# Nanobody replacements against the thioesterase PaaI

Our target is the hydroxyphenylacetyl-CoA thioesterase PaaI from Pseudomonadota: MALPTDPQALAEHVTTYMYNNDPASQALGARITHVAPGAARMSMTVRADMLNGHKTCHGGFIFALADSTFAFACNSRNLPTVAAGCSIDYVAPAFEGDQLEANATEYHLAGRTGVYDVEVTNQQGQRIAIFRGRSYRLRGAVVEDPQANQ

Our starting nanobody, numbered sequentially along its chain, is: DVQLVESGGGLVQPGGSLRLSCVASGFSVKENAMGWVRQAPGKGLEWVSDIYLGGPTDYADSVKGRFAISRDNAKNTLYLQMNRLKPEDTAVYYCARHSTTPRGRGPRSYEIAGQGTQVTVSS

Predicted starting complex, target first:
């Protein structure tokens, strides 16, 4: 099947393919709520089994949500892209039952490198975490177009 | 112009089934997280179900196992199959698009644009 040529349709196609082959994001319970070229949003509900001993959401789960959202954003143009480095700042606790949203946007592209910011907020709009990912583009395609080499 | 037109409601006996439809225009259902919410008489809006990009679905505990959300992207239509209906399911049902506007509203910020469709479960 031919790949979509429209950038938005391509982003949706790539994201669907990646998500369906992403058992980590699925096991996390992360859900894609929006995608566009260079951007992605995901949601996750904080479960009881995600809590640390202080009864707040373990930072590793918040990081995983942000990291997955970053991955969908940076691969959204069908150019295979990996993380070169990431940082996260946790600015407020999240609690059991909170509905977190990670919103990834492209800050900068230069050559094969990109910088993406991911903000994690709760259902009240409070900022939970700030994440920055540095990406590196590989050769090839995330989803191969069988018609591309005619 | 975003429009959502719900249909398929009606009067049904307890234990019965209904299939709700929601025809969308002004946007594509396949590109958006979509959901159903309901409002029982004298109550606020209650979340029922969501369907996300890639196909995952989530359900409120009160309907899990009885309701199934789906969509037909070719018809730009969202569905809610409701089985084993109970009097507690009586409500106006609205389909909704997850908000595409400002961050900080959370994942269940809905845009409700239709009139809804009445479901009444009564003997």
């Amino acid at each position: 099947m031919a790949l979509p040529t429209d950038p938005q349709a391509l982003a949706e196609h790539v994201t669907t393919y990646m998500y369906n082959n992403d058992p980590a994001s699925q096991a996390l319970g992360a859900r894609i709520t929006h995608v566009a070229p260079g951007a992605a949003r995901m949601s996750m509900t904080v479960r009881a089994d995600m809590l640390n001993g202080h009864k707040t959401c373990h930072g590793g789960f918040i990081f995983a949500l942000a990291d997955s959202t970053f991955a969908f954003a940076c691969n959204s143009r069908n150019l295979p892209t990996v993380a070169a480095g990431c940082s996260i700042d946790y600015v407020a606790p999240a609690f059991e039952g909170d509905q977190l949203e990670a919103n990834a946007t492209e800050y900068h592209l230069a050559g094969r490198t990109g910088v993406y910011d991911v903000e994690v907020t709760n259902q009240q709009g409070q900022r939970i975490a700030i994440f920055r990912g540095r990406s590196y583009r590989l050769r090839g395609a995330v989803v191969e177009d069988p018609q591309a080499n005619q | 112009d975003v429009q959502l037109v719900e249909s398929g409601g009606g009067l049904v006996q307890p234990g019965g089934s209904l299939r709700l439809s929601c025809v969308a225009s002004g946007f594509s259902v396949k590109e958006n997280a979509m959901g159903w919410v309901r409002q029982a008489p004298g109550k606020g809006l209650e979340w029922v179900s969501d369907i996300y990009l890639g196909g995952p679905t989530d359900y409120a505990d009160s309907v899990k196992g009885r309701f199934a959300i789906s969509r037909d992207n070719a018809k730009n239509t969202l569905y809610l199959q409701m089985n084993r209906l109970k009097p507690e399911d009586t409500a106006v049902y609205y389909c909704a698009r997850h908000s595409t506007t400002p961050r900080g509203r959370g994942p269940r910020s809905y845009e409700i644009a239709g009139q809804g469709t009445q479901v009444t479960v009564s003997s």

All the structures and effects here come from computational prediction, and real binding may differ.

## D58G

Carrying D58G, the binder is predicted to interact far more weakly than the starting design, our first reference. In CDR2, Asp58 forms a salt bridge with the target's Arg31. Glycine has no side chain to pair with that charge, which probably explains why the mutant finds no reliable pose.

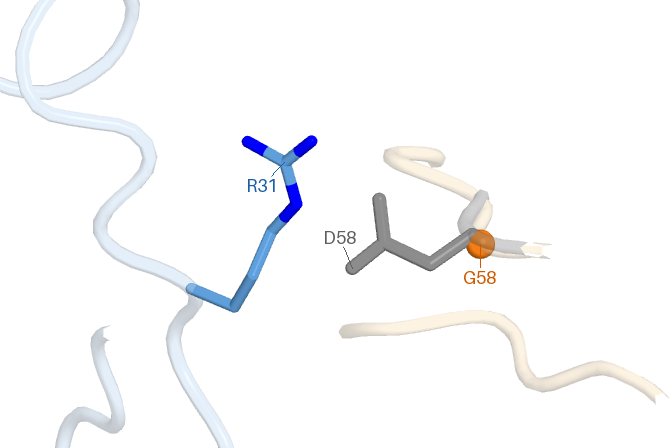
D58G is laid onto the reference pose beside target Arg31, with the old side chain gray, the new residue orange and the target blue. Here and below, any dashes link polar atoms that lie close in one sampled model; only those that persist from model to model count as bonds in the text.

## S99Y

Note that S99Y is expected to weaken the complex. Ser99, in CDR3, only grazes the target's Arg41. With tyrosine, the binder's placement becomes uncertain, so we cannot trace the loss to a contact.

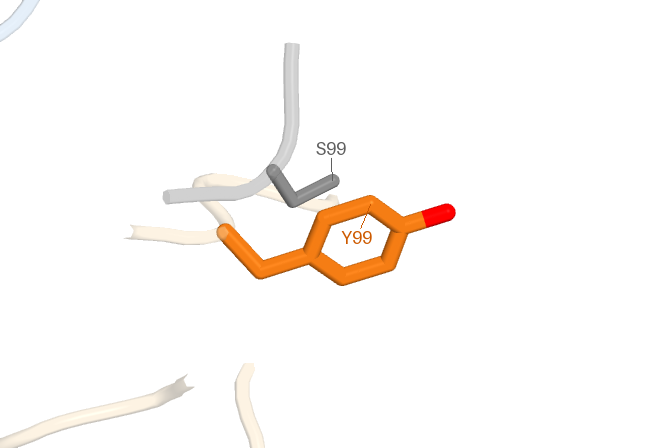
S99Y appears with no target residue near enough to draw.

## A33M

Under A33M, the modelled interaction is strongly disfavoured. The binder's Ala33, in CDR1, rests against the target's Thr33. Methionine yields no convincing pose, perhaps because it needs more room than a methyl group.

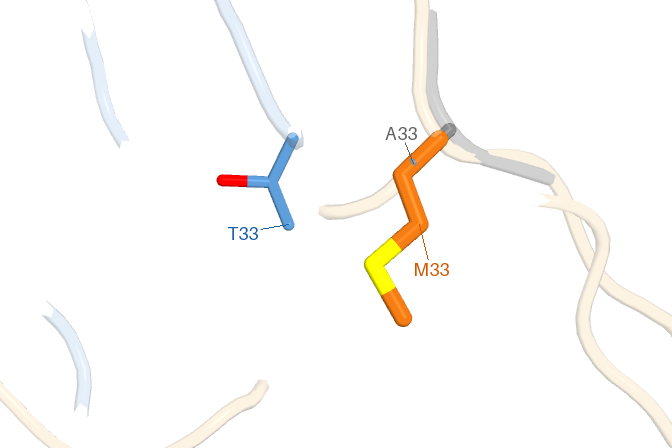
A33M is shown beside target Thr33.

## D58R

With D58R, the binder's predicted grip is far worse, and its pose is unresolved. The acid that paired with the target's Arg31 becomes another positive charge, plausibly turning attraction into repulsion.

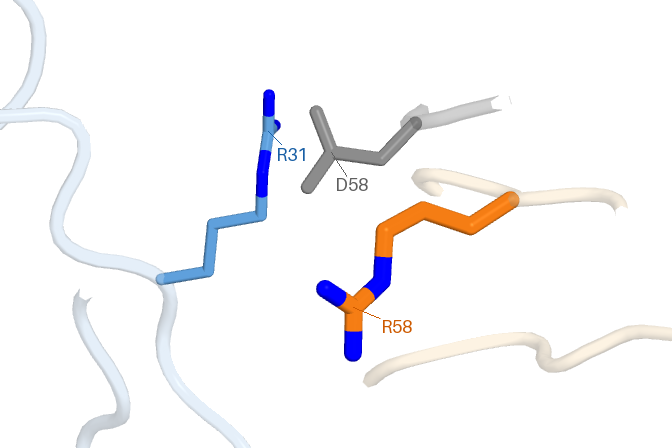
D58R is shown with target Arg31.

## G54K

As a variant of the reference, G54K is computed to be a much weaker binder. Gly54, in CDR2, skims the target's helical Thr16 and Asn20. The mutant cannot be placed with confidence; a long side chain may crowd that helix.

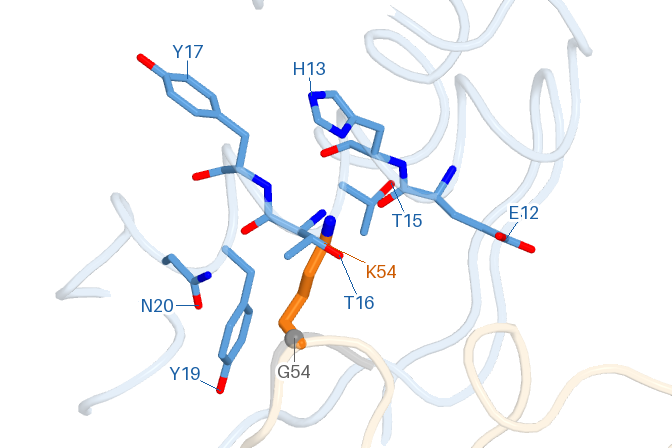
G54K is laid onto the reference pose among target residues including Thr16, Tyr19 and Asn20.

## T100Y

Let me flag T100Y: it is predicted to be looser than the reference. Thr100, in CDR3, makes only glancing contact with the target's Arg41. An aromatic ring may be awkward here, but without a dependable pose that remains a guess.

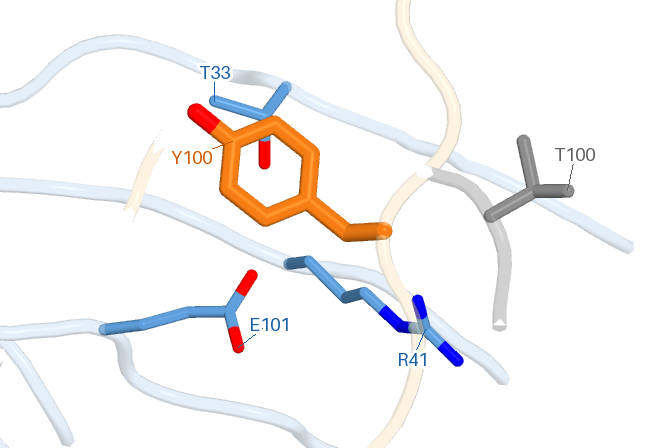
T100Y is shown with target Thr33, Arg41 and Glu101.

## G54Q

Carrying G54Q, the binder forms a far weaker predicted interaction, with no settled pose. Neutral glutamine fares like lysine beside the target's Thr16 and Asn20, so charge alone is an unlikely cause. The loop may need glycine's small size or its backbone freedom.

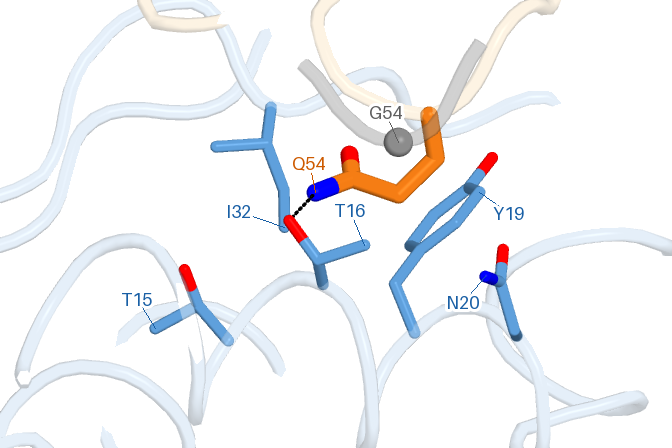
G54Q appears among target residues including Thr16, Asn20 and Ile32.

## E31S

Note that E31S is expected to strengthen the complex. The binder's Glu31, in CDR1, presses a negative charge against the target's Glu12. Serine keeps the packing and donates a hydrogen bond to that acid, likely relieving repulsion as well. This mutant becomes the reference.

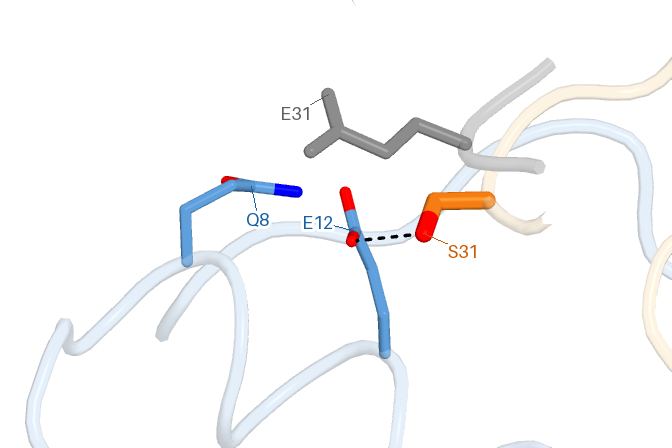
E31S is shown with target Gln8 and Glu12.

## A33I

Under A33I, binding is predicted to be heavily disfavoured. Where alanine sits against the target's Thr33, branched isoleucine leaves no trustworthy pose. Together with methionine, this suggests a space too tight for larger hydrophobic groups.

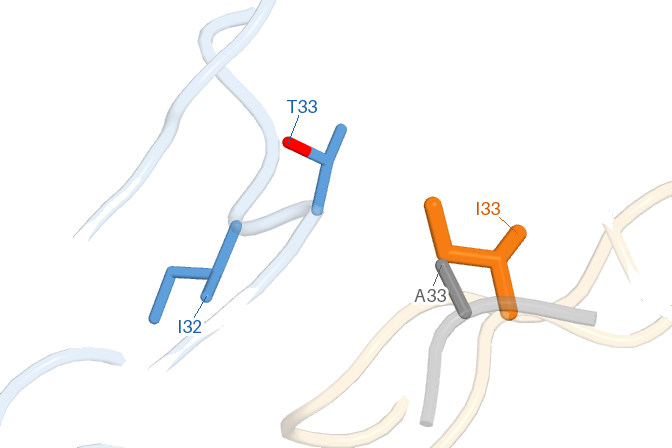
A33I is shown beside target Ile32 and Thr33.

## P102S

With P102S, the modelled grip stays about the same. Pro102, in CDR3, brushes the target's Arg41 and Asn103, while serine makes no lasting contact. The ring seems to contribute little at this stage, and the reference keeps proline.

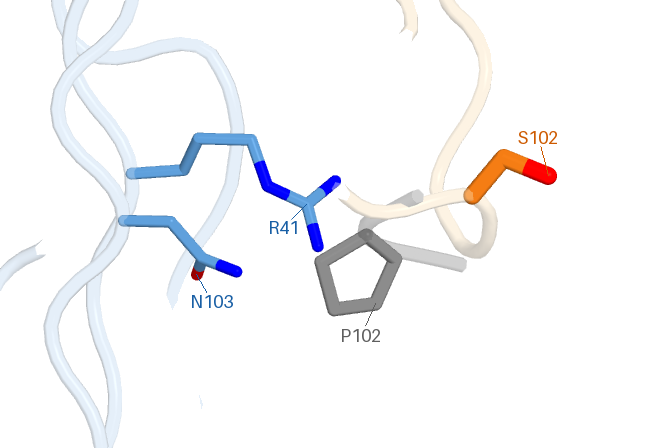
P102S appears with target Arg41 and Asn103.

## E111D

As a variant of the reference, E111D is a stronger binder in the prediction. Neither acid at this framework position makes steady contact with the target, and the binder's Ser31 loses its packing against target Glu12 in this model. The contacts do not explain the gain. We carry E111D forward alongside E31S.

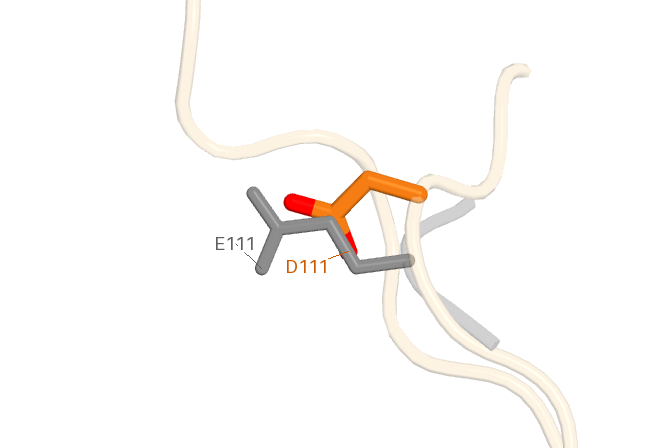
E111D is shown with no target residue close enough to include.

## S99D

I flag S99D as probably tighter than the reference, by prediction. Both serine and aspartate form a backbone hydrogen bond to the target's Arg41, so the visible changes lie nearby. The binder's Thr100 now leans on target His34, while its Pro102 and Arg103 gain backbone hydrogen bonds to target Arg41 and Asn103, respectively.

In exchange, binder Gly104 loses its backbone bond with target Gly125, and binder Pro107 leaves target Ser43. A short acid near the positive Arg41 may help seat CDR3, although no salt bridge appears. S99D joins the reference.

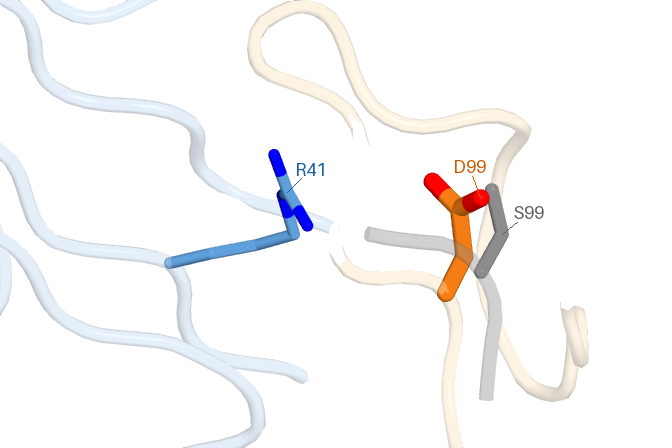
S99D is shown beside target Arg41.

## S31H

Carrying S31H, the binder matches the reference in predicted strength. In the current reference, Ser31 both packs against and hydrogen-bonds to the target's Glu12; histidine keeps only the packing. Removing the negative charge may therefore have mattered more than adding the bond. Serine stays.

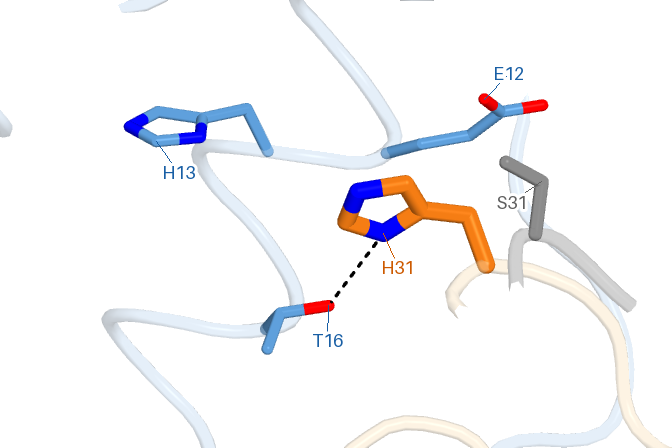
S31H appears with target Glu12, His13 and Thr16.

## A33T

Note that A33T is expected to weaken the complex. The new threonine still rests on the target's Thr33 and adds hydrogen bonds to the backbone of target Ile32 and Thr33. Meanwhile, target His34 gains contact with binder Leu53 but loses binder Thr100. Even modest extra bulk may shift the loops enough to outweigh new bonds.

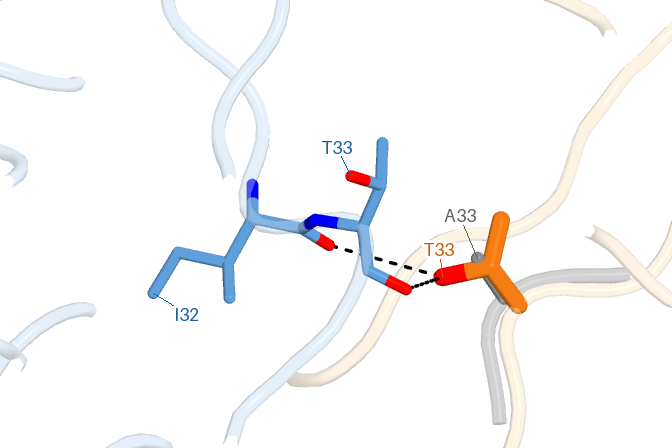
A33T is shown with target Ile32 and Thr33.

## P56G

Under P56G, the computed interaction is disfavoured. Pro56, in CDR2, nestles against the target's Tyr19 and Arg31, whereas glycine holds neither. Losing the ring probably costs both packing surface and loop stiffness.

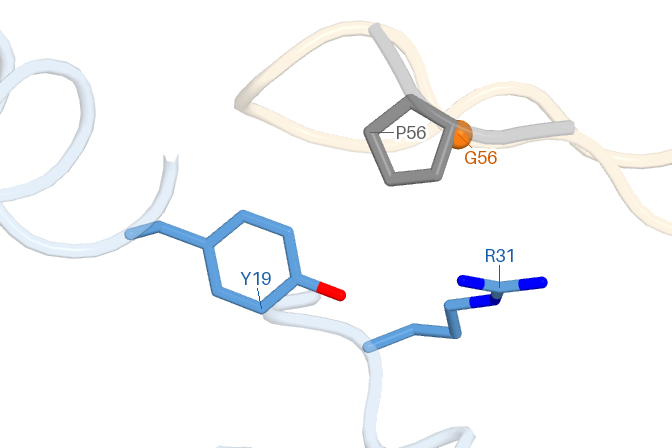
P56G appears beside target Tyr19 and Arg31.

## D99Y

With D99Y, the binder is predicted to grip worse. Tyrosine keeps the backbone bond to the target's Arg41, packs against it, and adds hydrogen bonds to it and to target Glu101. Elsewhere, however, binder Thr100, Arg103 and Pro107 lose contacts with target His34, Asn103 and Asn122, respectively. The ring seems to gain locally at its neighbours' expense.

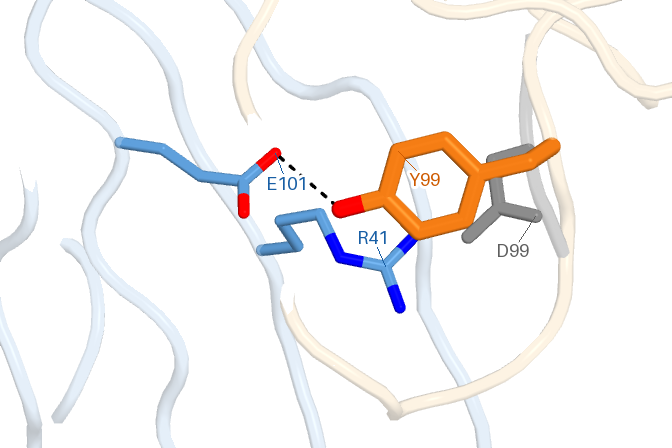
D99Y is shown with target Arg41 and Glu101.

## L53V

As a variant of the reference, L53V is modelled as a weaker binder. Both residues at this CDR2 position pack against the target's Ile32 and pair with its backbone. Binder Ser28 and Lys30 gain contacts with target Glu12, and binder Ser31 with target Val35, but the contacts that arrived with S99D disappear. The shorter valine may tip the binder toward CDR1 and away from CDR3.

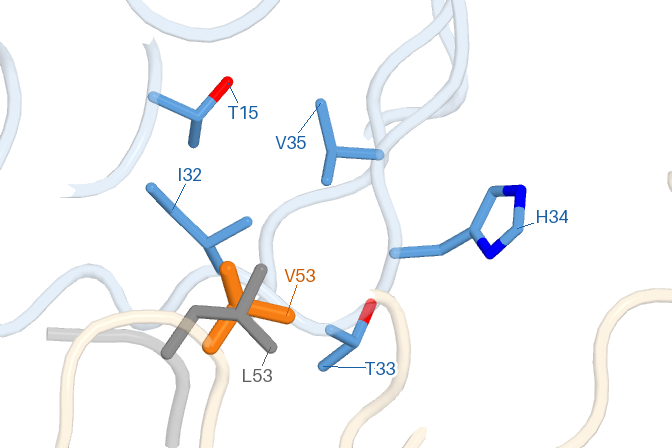
L53V appears among target residues including Ile32, His34 and Val35.

## D99E

Let me flag D99E: the prediction is a looser complex than the reference. Glutamate preserves the charge and the backbone bond to the target's Arg41. Binder Arg103 gains a salt bridge with target Glu119, but binder Thr100 comes off target His34. Side-chain length evidently matters here, perhaps through how the loop sits.

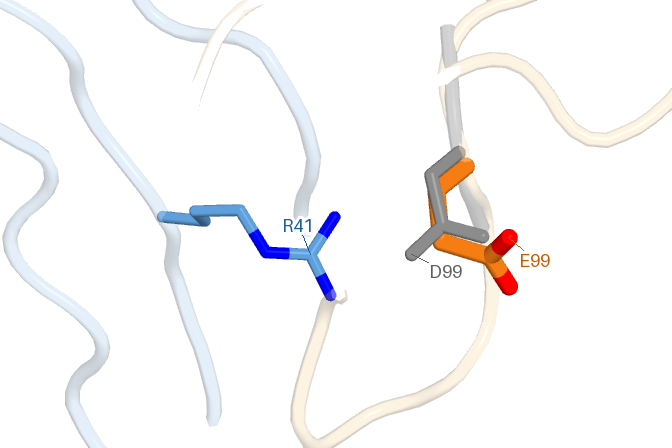
D99E is shown beside target Arg41.

## E31S, S99D and E111D together

Our best design carries these three replacements and is predicted to bind far better than the start, with moderate confidence in its interface. Its sequence is: DVQLVESGGGLVQPGGSLRLSCVASGFSVKSNAMGWVRQAPGKGLEWVSDIYLGGPTDYADSVKGRFAISRDNAKNTLYLQMNRLKPEDTAVYYCARHDTTPRGRGPRSYDIAGQGTQVTVSS

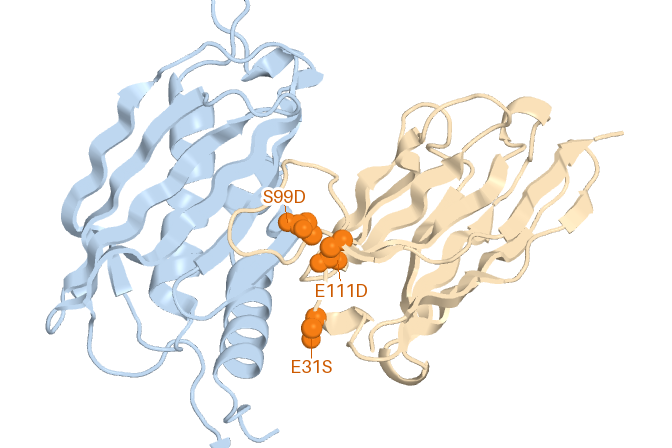
The whole final complex shows the target in pale blue and the binder in pale orange, with the side chains from E31S, S99D and E111D as orange spheres.

So what does this target want? In CDR2, the predictions favor Asp58 opposite target Arg31, Tyr52 against target Arg31 and Thr33, Leu53 along target Ile32, and Pro56 against target Tyr19. They favor keeping the binder's Ala33 and Gly54 small, with an uncharged polar residue at binder position 31 facing target Glu12.

In CDR3, they favor the short acid Asp99, with the loop's backbone holding target Arg41 and Thr100 resting on target His34. Further along, binder Arg103 bonds to target Asn103, binder Pro107 and Arg108 cover target Gln99, and aspartate is preferred to glutamate at binder position 111 for reasons we cannot see.

On the binder, the predictions argue against added bulk at 33 or 54, removing the acid at 58, trimming Leu53 or Pro56, glutamate at 31 or 99, and tyrosine at 99 or 100. They also caution against accepting a new hydrogen bond or salt bridge when CDR3 gives up contacts in return.